The target was the KTSC domain-containing protein from Actinomycetes.

Target sequence: MIERTFWRVMVIRDNVIIDWRVAPTSLAEAYANVLRLRYPNDQIRAKQVSDYEAAYPPDQPYDPRD

Starting nanobody binder, numbered sequentially along the chain: QVQLVESGGGLVQAGGSLRLSCTASGRTSSIYSMAWFRQAPGKEREFLATVDLFDGDTYYMDSVKGRFTISRDKGKNTVYLQMDSLKPEDTAVYYCTALVFGGRVAEYWGQGTQVTVSS

This is the structural model for those sequences.
């Protein structure tokens, strides 16, 4: 099975993405839960990304319109 | 290109244990994470556990938490699933998967290994 939809799960502090993980859809919520435990005081957001886009760091600063 | 080969499946009595292995070969330097899934006959594929190969972070679904342990061998591209307190309900084909970062992200799957737990 080839997963073509990926998610970037991001930790956001003051509009800066300070950490992130890439996951296929089946794992995205699991990674979000891990990051919520590690960063209990920061915002966790997930954005759907292409397989190409997912291979690169997210653009800074964080754009909530994403 | 990455290839994944699972091993360690077989027949075991309820209450017993098995350790599954998954060895990655090919362009393995770009593997970001590895995971285990299973599929029982007539059921949808179920995610079980994942490990990040950079920092070692793990995550488990509640259905296996406390009974199954995912781990890795840092000197090799091998990930393990230790399965303890096995139940007949754990009977399934177990699959290893990997996320690989290169010019794009790709997901690879092994062929699977059968685990059968008898009562």
């Amino acid at each position: 099975m080839i997963e073509r939809t990926f998610w970037r799960v991001m930790v956001i502090r003051d509009n800066v993405i300070i950490d992130w993980r890439v996951a296929p859809t089946s794992l995205a919520e699991a990674y979000a839960n891990v990051l919520r435990l590690r960063y209990p005081n920061d915002q966790i957001r997930a954005k759907q990304v292409s397989d190409y886009e997912a291979a690169y760091p997210p653009d800074q600063p964080y754009d909530p319109r994403d | 290109q990455v290839q994944l080969v699972e091993s360690g499946g077989g027949l075991v009595q309820a209450g017993g244990s098995l350790r599954l292995s998954c060895t990655a070969s090919g362009r393995t330097s770009s593997i970001y994470s590895m995971a285990w899934f299973r599929q029982a006959p007539g059921k949808e594929r179920e995610f079980l556990a994942t490990v990040d190969l950079f920092d070692g972070d793990t995550y488990y679904m509640d259905s296996v938490k406390g009974r199954f342990t995912i781990s890795r061998d840092k000197g090799k591209n091998t990930v393990y699933l230790q399965m303890d307190s096995l139940k007949p309900e754990d009977t399934a084909v177990y699959y290893c998967t990997a996320l690989v970062f290169g010019g794009r992200v790709a997901e690879y799957w092994g062929q699977g290994t059968q685990v059968t737990v008898s009562s």

All structures and changes in binding described here came from computation, and none was measured.

## Design 1: Y32D and G103V

The first design paired Y32D in the binder's CDR1 with G103V in CDR3. Y32 had only grazed target W20, R21 and V22, and G103 had been similarly peripheral to target Y52, A55 and Y56. Predicted binding was essentially unchanged, so the starting sequence remained the reference. V103 packed against target Y52, while D32 found no stable partner. The edits may have been individually minor or may have offset each other.

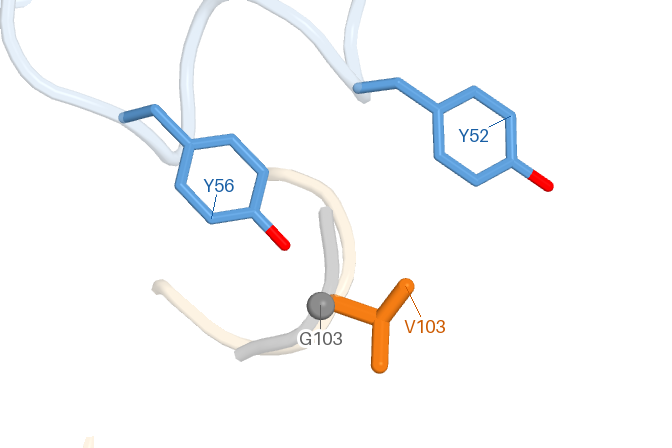
G103V beside target Y52 and Y56, with the old side chain in gray, the new one in orange and target residues in blue. Only one of the repeated predictions is pictured each time, with dashes for its possible hydrogen bonds; the text counts only contacts that most of the models share.

## Design 2: Y59F

Y59F removed the hydroxyl from a CDR2 tyrosine that rested on target A30 and V34. The design was predicted to bind about as well as the reference and was not kept. F59 packed against target R21, Y31, V34, L35 and R38, so the hydroxyl appeared dispensable in this background, although the broader contact brought no evident benefit.

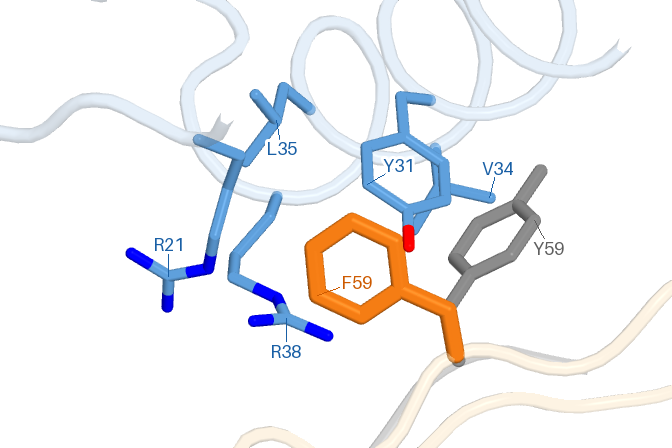
Y59F with target R21, Y31, V34, L35 and R38, the old binder superimposed on the new pose.

## Design 3: V105E

In CDR3, V105 packed against target F6, V22, A54 and A55 and formed a backbone-to-backbone hydrogen bond with target D51. Replacing it through V105E gave a predicted loss. The variant could not be placed reliably, but a carboxylate would probably be costly to bury in this nonpolar patch.

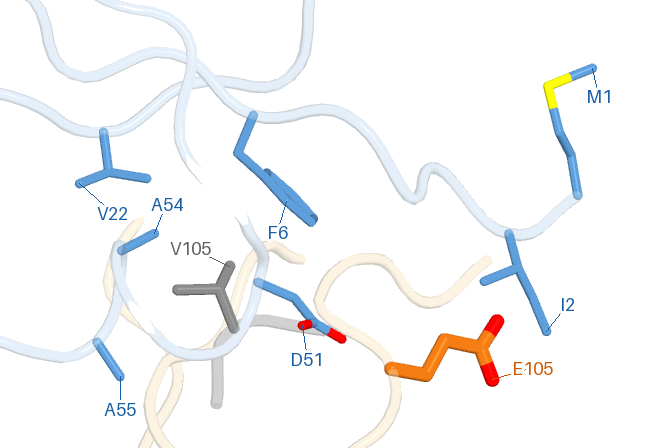
V105E superimposed on the reference pose, with target M1, I2, F6, V22, D51, A54 and A55.

## Design 4: F101I and R104G

Two CDR3 edits came together: F101I, where the ring touched target V22, and R104G, where the arginine lay against target D51 and Y52 and formed a salt bridge with D51. The pair was predicted to weaken binding, and the pose became uncertain. Glycine gives up side-chain packing and loosens a loop, but its effect could not be separated from that of the isoleucine.

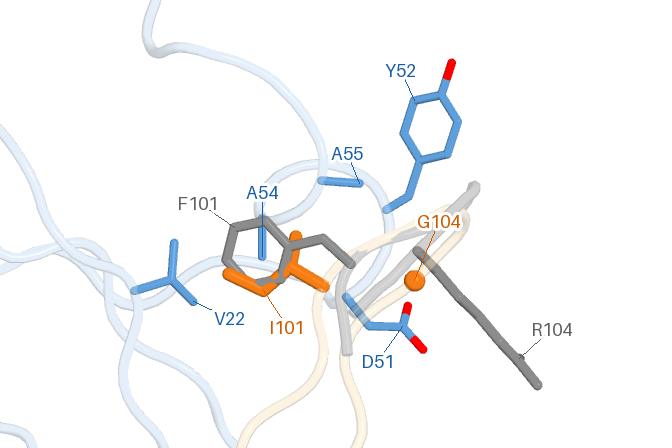
R104G and F101I near target V22, D51, Y52, A54 and A55.

## Design 5: Y32T and V105P

Y32T shortened the lightly engaged CDR1 tyrosine, and V105P replaced the valine seated among target F6, V22, A54 and A55. This design was predicted to bind worse, with no dependable pose. Proline lacks an amide hydrogen and restricts the main chain, so it may have disturbed the backbone pairing with target D51, though Y32T could also have contributed.

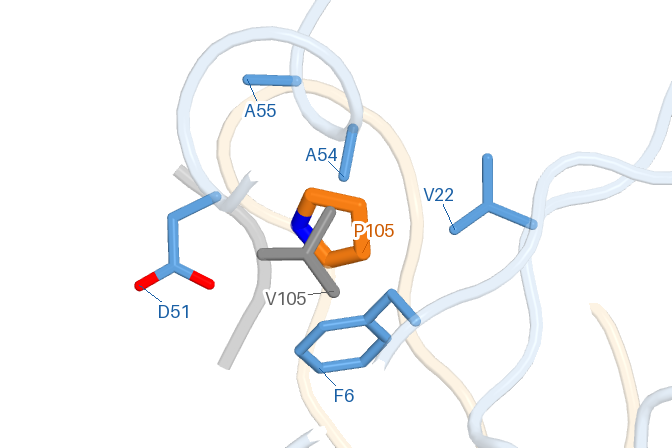
V105P with target F6, V22, D51, A54 and A55.

## Design 6: D57Q

D57Q neutralized a CDR2 aspartate that formed salt bridges with target R21 and R38. Little changed in predicted binding, and the reference stood. The placement of Q57 was unresolved, but the result suggested that this charge was not essential, perhaps because binder D52 and D55 offered acidic groups nearby.

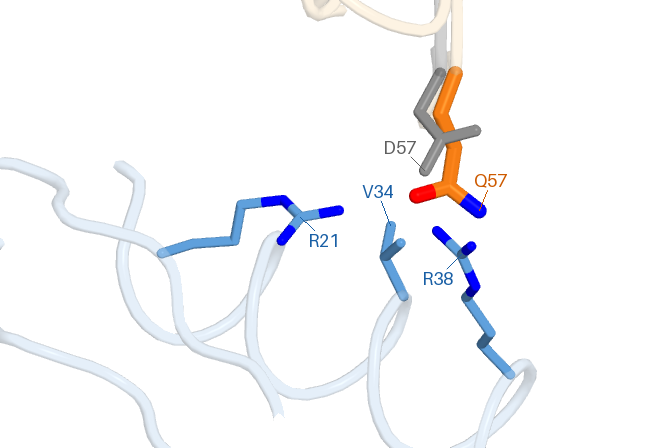
D57Q near target R21, V34 and R38.

## Design 7: Y59F and V105N

Y59F, at the contact with target A30 and V34, was combined with V105N, at the nonpolar patch around target F6. A predicted loss followed, without a trustworthy pose. Because Y59F alone had been neutral, the asparagine was the likelier cause, its polar amide being a poor substitute for valine's methyl groups.

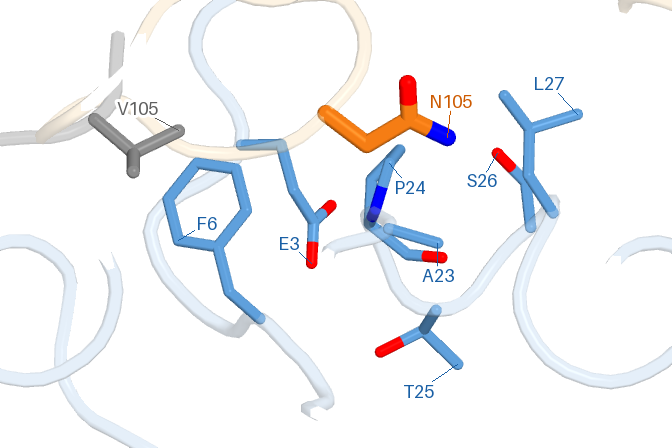
V105N superimposed on the reference pose, with target E3, F6, A23, P24, T25, S26 and L27.

## Design 8: F101N

F101N exchanged the CDR3 ring that touched target V22 for a small amide. The edit was predicted to strengthen binding, and this design became the reference. N101 packed against target A55 and hydrogen-bonded to its backbone, suggesting that the site rewarded a polar partner more than bulk.

Elsewhere, binder Y32 gained a hydrogen bond to the backbone of target V22, S33 gained one to target Y31, and framework F37 met target S26. Binder D57 lost its salt bridge with target R21, while E107 no longer lay close to the like charge of target E3.

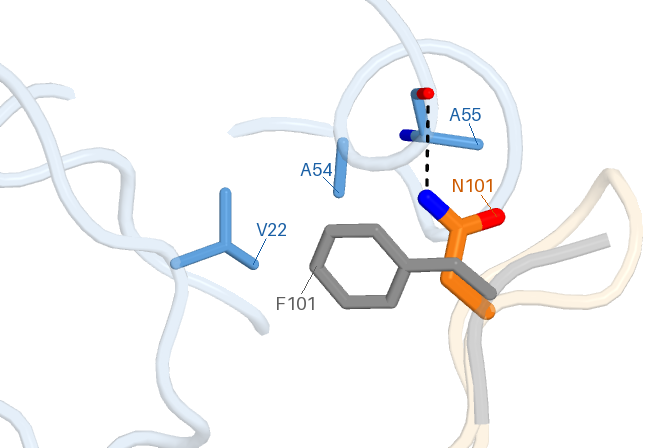
F101N with target V22, A54 and A55.

## Design 9: V105K

V105K put a long, positively charged side chain where valine packed against target F6, V22, A54 and A55. The predicted loss was large, and no reliable pose emerged. Since glutamate had also fared poorly, the site seemed to disfavor charge of either sign.

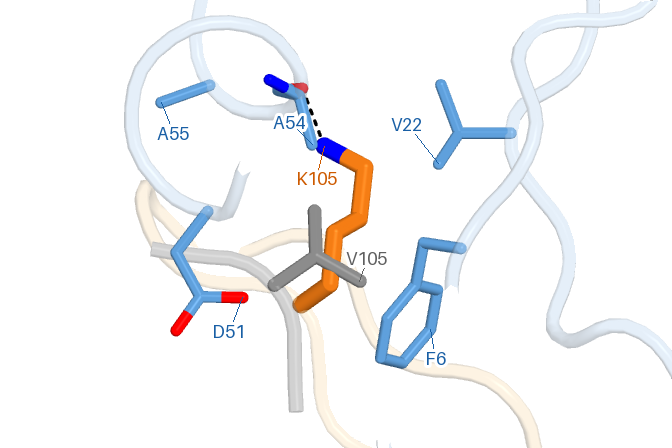
V105K with target F6, V22, D51, A54 and A55.

## Design 10: L99I and N101I

L99I altered the branching of a CDR3 residue resting on target P24, and N101I replaced the amide bonded to the backbone of target A55. The design was predicted to bind worse than the reference. Both isoleucines retained the respective packing contacts, but I101 could not supply the hydrogen bond, which plausibly accounted for the decline.

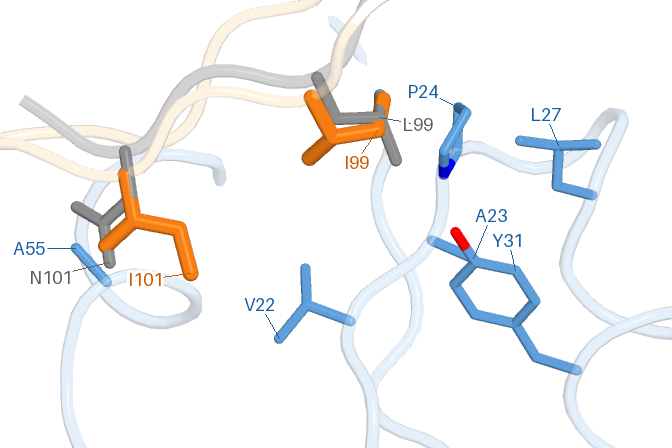
L99I and N101I with target V22, A23, P24, L27, Y31 and A55.

## Design 11: Y32I and N101L

Y32I and N101L replaced two binder residues that hydrogen-bonded to the target backbone, at V22 and A55 respectively. Together they produced a predicted loss. I32 made no lasting contact, and L101 merely packed against target A55. Salt bridges gained from binder D52 and D55 to target R21 apparently did not make up for the two missing bonds.

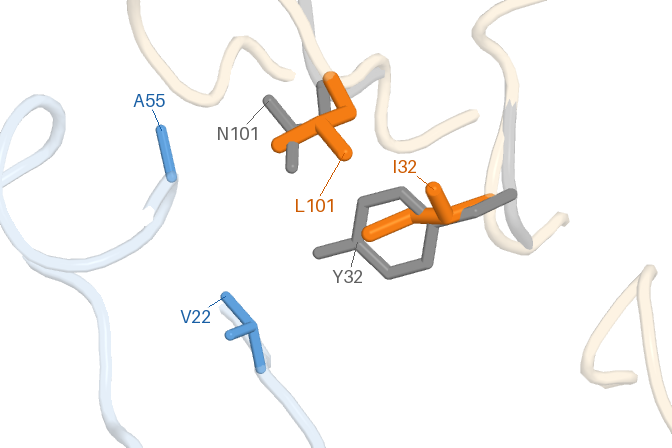
N101L and Y32I near target V22 and A55.

## Design 12: N101I and E107Q

N101I, at the hydrogen bond to target A55, was joined by E107Q, which neutralized a CDR3 glutamate lying on target P24. Binding was predicted to weaken. Q107 still touched P24, and I101 packed on A55 without bonding to it. The recurring pattern pointed to the value of the asparagine, although it was never replaced alone.

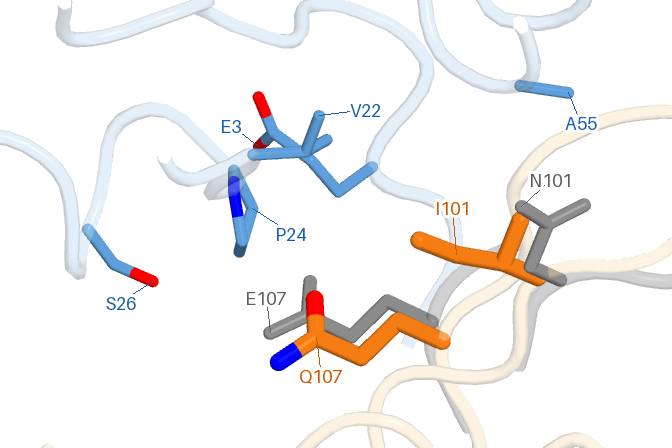
E107Q and N101I with target E3, V22, P24, S26 and A55.

## Design 13: Y32T and A106W

Y32T removed the tyrosine bonded to the backbone of target V22, while A106W enlarged a CDR3 alanine that just brushed target F6. The design was predicted to bind far worse and could not be positioned with confidence. The lost bond, crowding by tryptophan, or both may have been responsible.

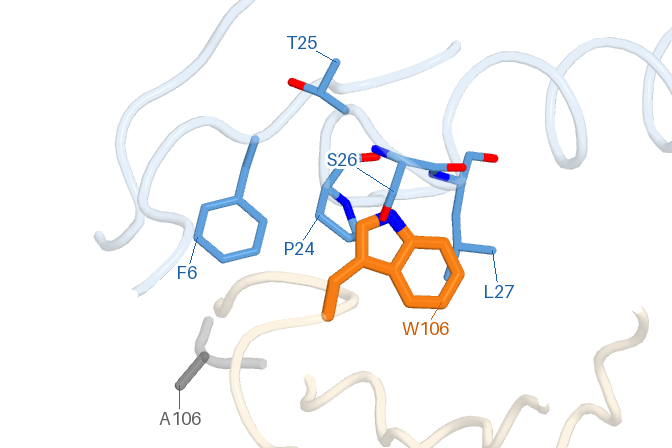
A106W superimposed on the reference pose, with target F6, P24, T25, S26 and L27.

## Design 14: L53W and R104I

L53W changed a CDR2 residue with no stable target contact, and R104I replaced the arginine that packed on target D51 and Y52 and paired with the charge of D51. The result was a predicted gain, and both edits entered the reference. I104 preserved the packing without the salt bridge, while W53 remained unengaged.

Binder Y32 now packed on target V22 and moved its hydrogen bond to the backbone of target A54. Binder T50 took over from S33 in bonding to target Y31, and V105 lost contact with target V22. The interface seemed to have resettled, but neither edit could be credited separately.

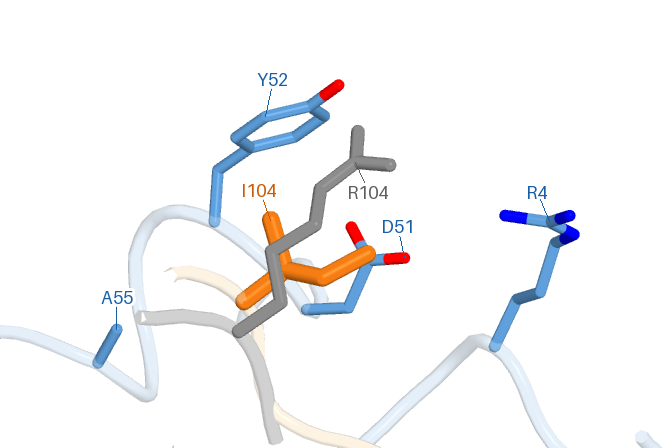
R104I with target R4, D51, Y52 and A55.

## Design 15: S33P and D52Y

S33P in CDR1 and D52Y in CDR2 changed two residues that touched target Y31, with D52 also forming a salt bridge to target R21. The pair was predicted to strengthen binding and was carried into the reference. P33 packed against target L27 and Y31. The binder's new Y52 lay against target R21 and Y31, hydrogen-bonded to the backbone of V22, and bonded through its own backbone to Y31. This fuller enclosure of target Y31 probably outweighed the lost salt bridge, though each edit's share was unknown.

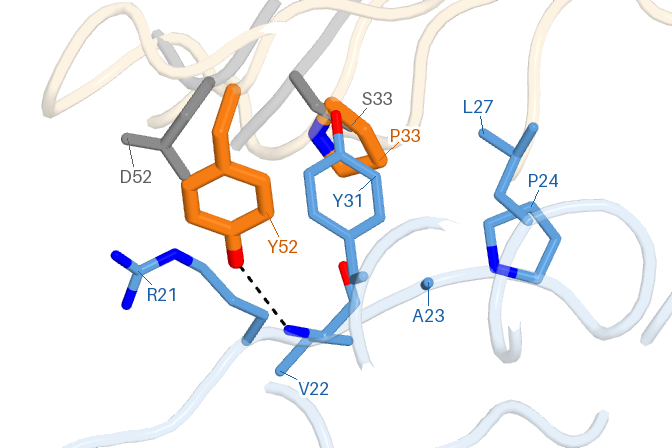
D52Y and S33P with target R21, V22, A23, P24, L27 and Y31.

## Design 16: Y59F and E107Q

Y59F was next combined with E107Q. In the current reference, Y59 packed on target A30, N33 and V34 and hydrogen-bonded to N33, while E107 rested on target P24, again near E3. A large predicted loss resulted, with no credible pose. The Y59 hydroxyl, dispensable in design 2, may have mattered now that it had a partner. Any relief of repulsion by Q107 did not compensate.

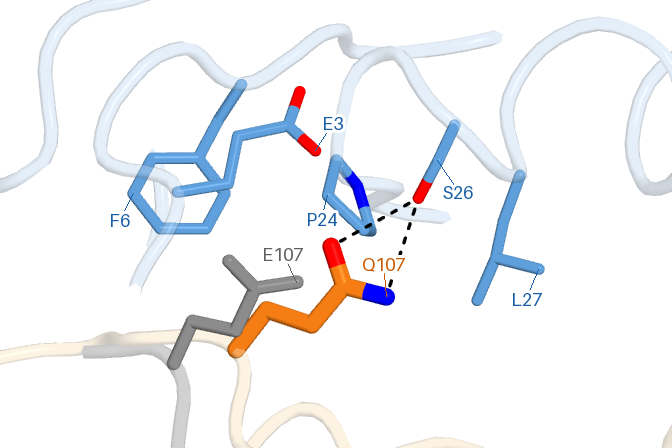
E107Q near target E3, F6, P24, S26 and L27.

## Design 17: A106F and E107Q

A106F added a ring where alanine skimmed target F6, and E107Q removed the charge beside target E3 and P24. This design was predicted to bind much worse, and its pose was uncertain. As with tryptophan, position 106 may have lacked room, although E107Q could not be excluded as a cause.

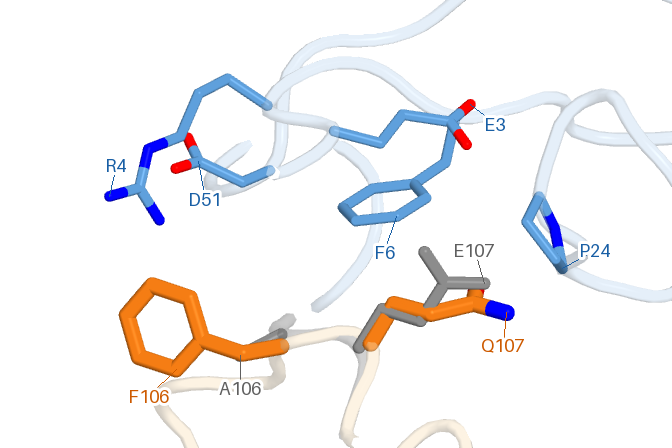
E107Q and A106F superimposed on the reference pose, with target E3, R4, F6, P24 and D51.

## Design 18: S29F and Y59F

S29F enlarged a CDR1 serine that had no consistent target contact, and Y59F removed the hydroxyl available to target N33. The pair was predicted to weaken binding severely, leaving no reliable pose. The resemblance to design 16 implicated the hydroxyl, but F29 might also have distorted CDR1.

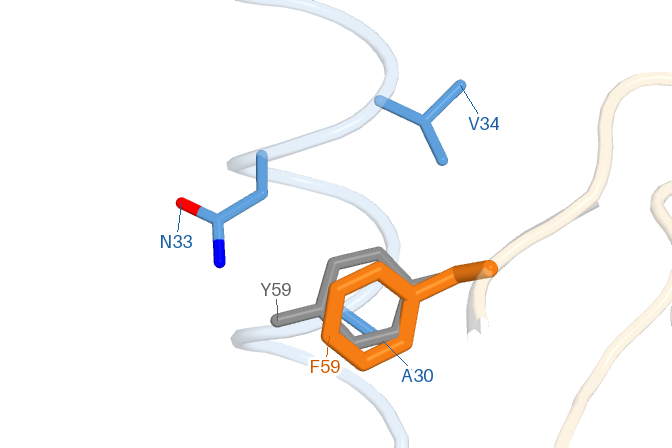
Y59F superimposed on the reference pose, with target A30, N33 and V34.

## The resulting binder and the target's preferences

Design 15 was the best overall, carrying S33P, D52Y, L53W, F101N and R104I. It was predicted to bind far better than the starting nanobody, and its interface was modelled with confidence.

Final sequence: QVQLVESGGGLVQAGGSLRLSCTASGRTSSIYPMAWFRQAPGKEREFLATVYWFDGDTYYMDSVKGRFTISRDKGKNTVYLQMDSLKPEDTAVYYCTALVNGGIVAEYWGQGTQVTVSS

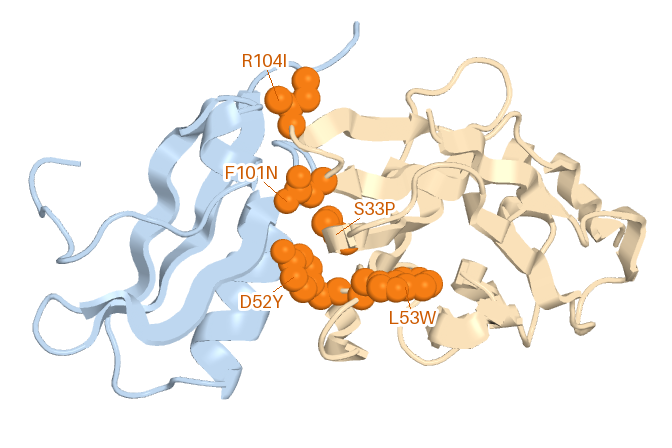
The final complex, with the target in pale blue, the binder in pale orange and side chains that differ from the start as orange spheres.

The predictions favored close packing around target L27, A30 and Y31, supplied by binder P33, A35, F37, F47, T50 and Y52. On the neighboring surface, they favored compact nonpolar side chains in CDR3: L99 against target F6 and V22 to P24, I104 against target Y52, and above all V105 against target F6, A54 and A55, with its backbone paired to D51.

Around this packing, the preferred residues offered hydrogen bonds. Binder N101, Y32 and Y52 reached the target backbone at A55, A54 and V22 respectively, and Y59 reached target N33. Binder D55 and D57 complemented target R21 and R38, but individual salt bridges appeared negotiable, since those at binder positions 52 and 104 were given up in designs with predicted gains.

The predictions argued most directly against charge at binder position 105. On the weaker evidence of paired edits, they also disfavored asparagine or proline there, aliphatic residues at 101, aromatic bulk at 106, and removal of the tyrosines at 32 and 59 once these had hydrogen-bonding partners. No design containing E107Q brought a predicted gain, despite the nearby charge of target E3.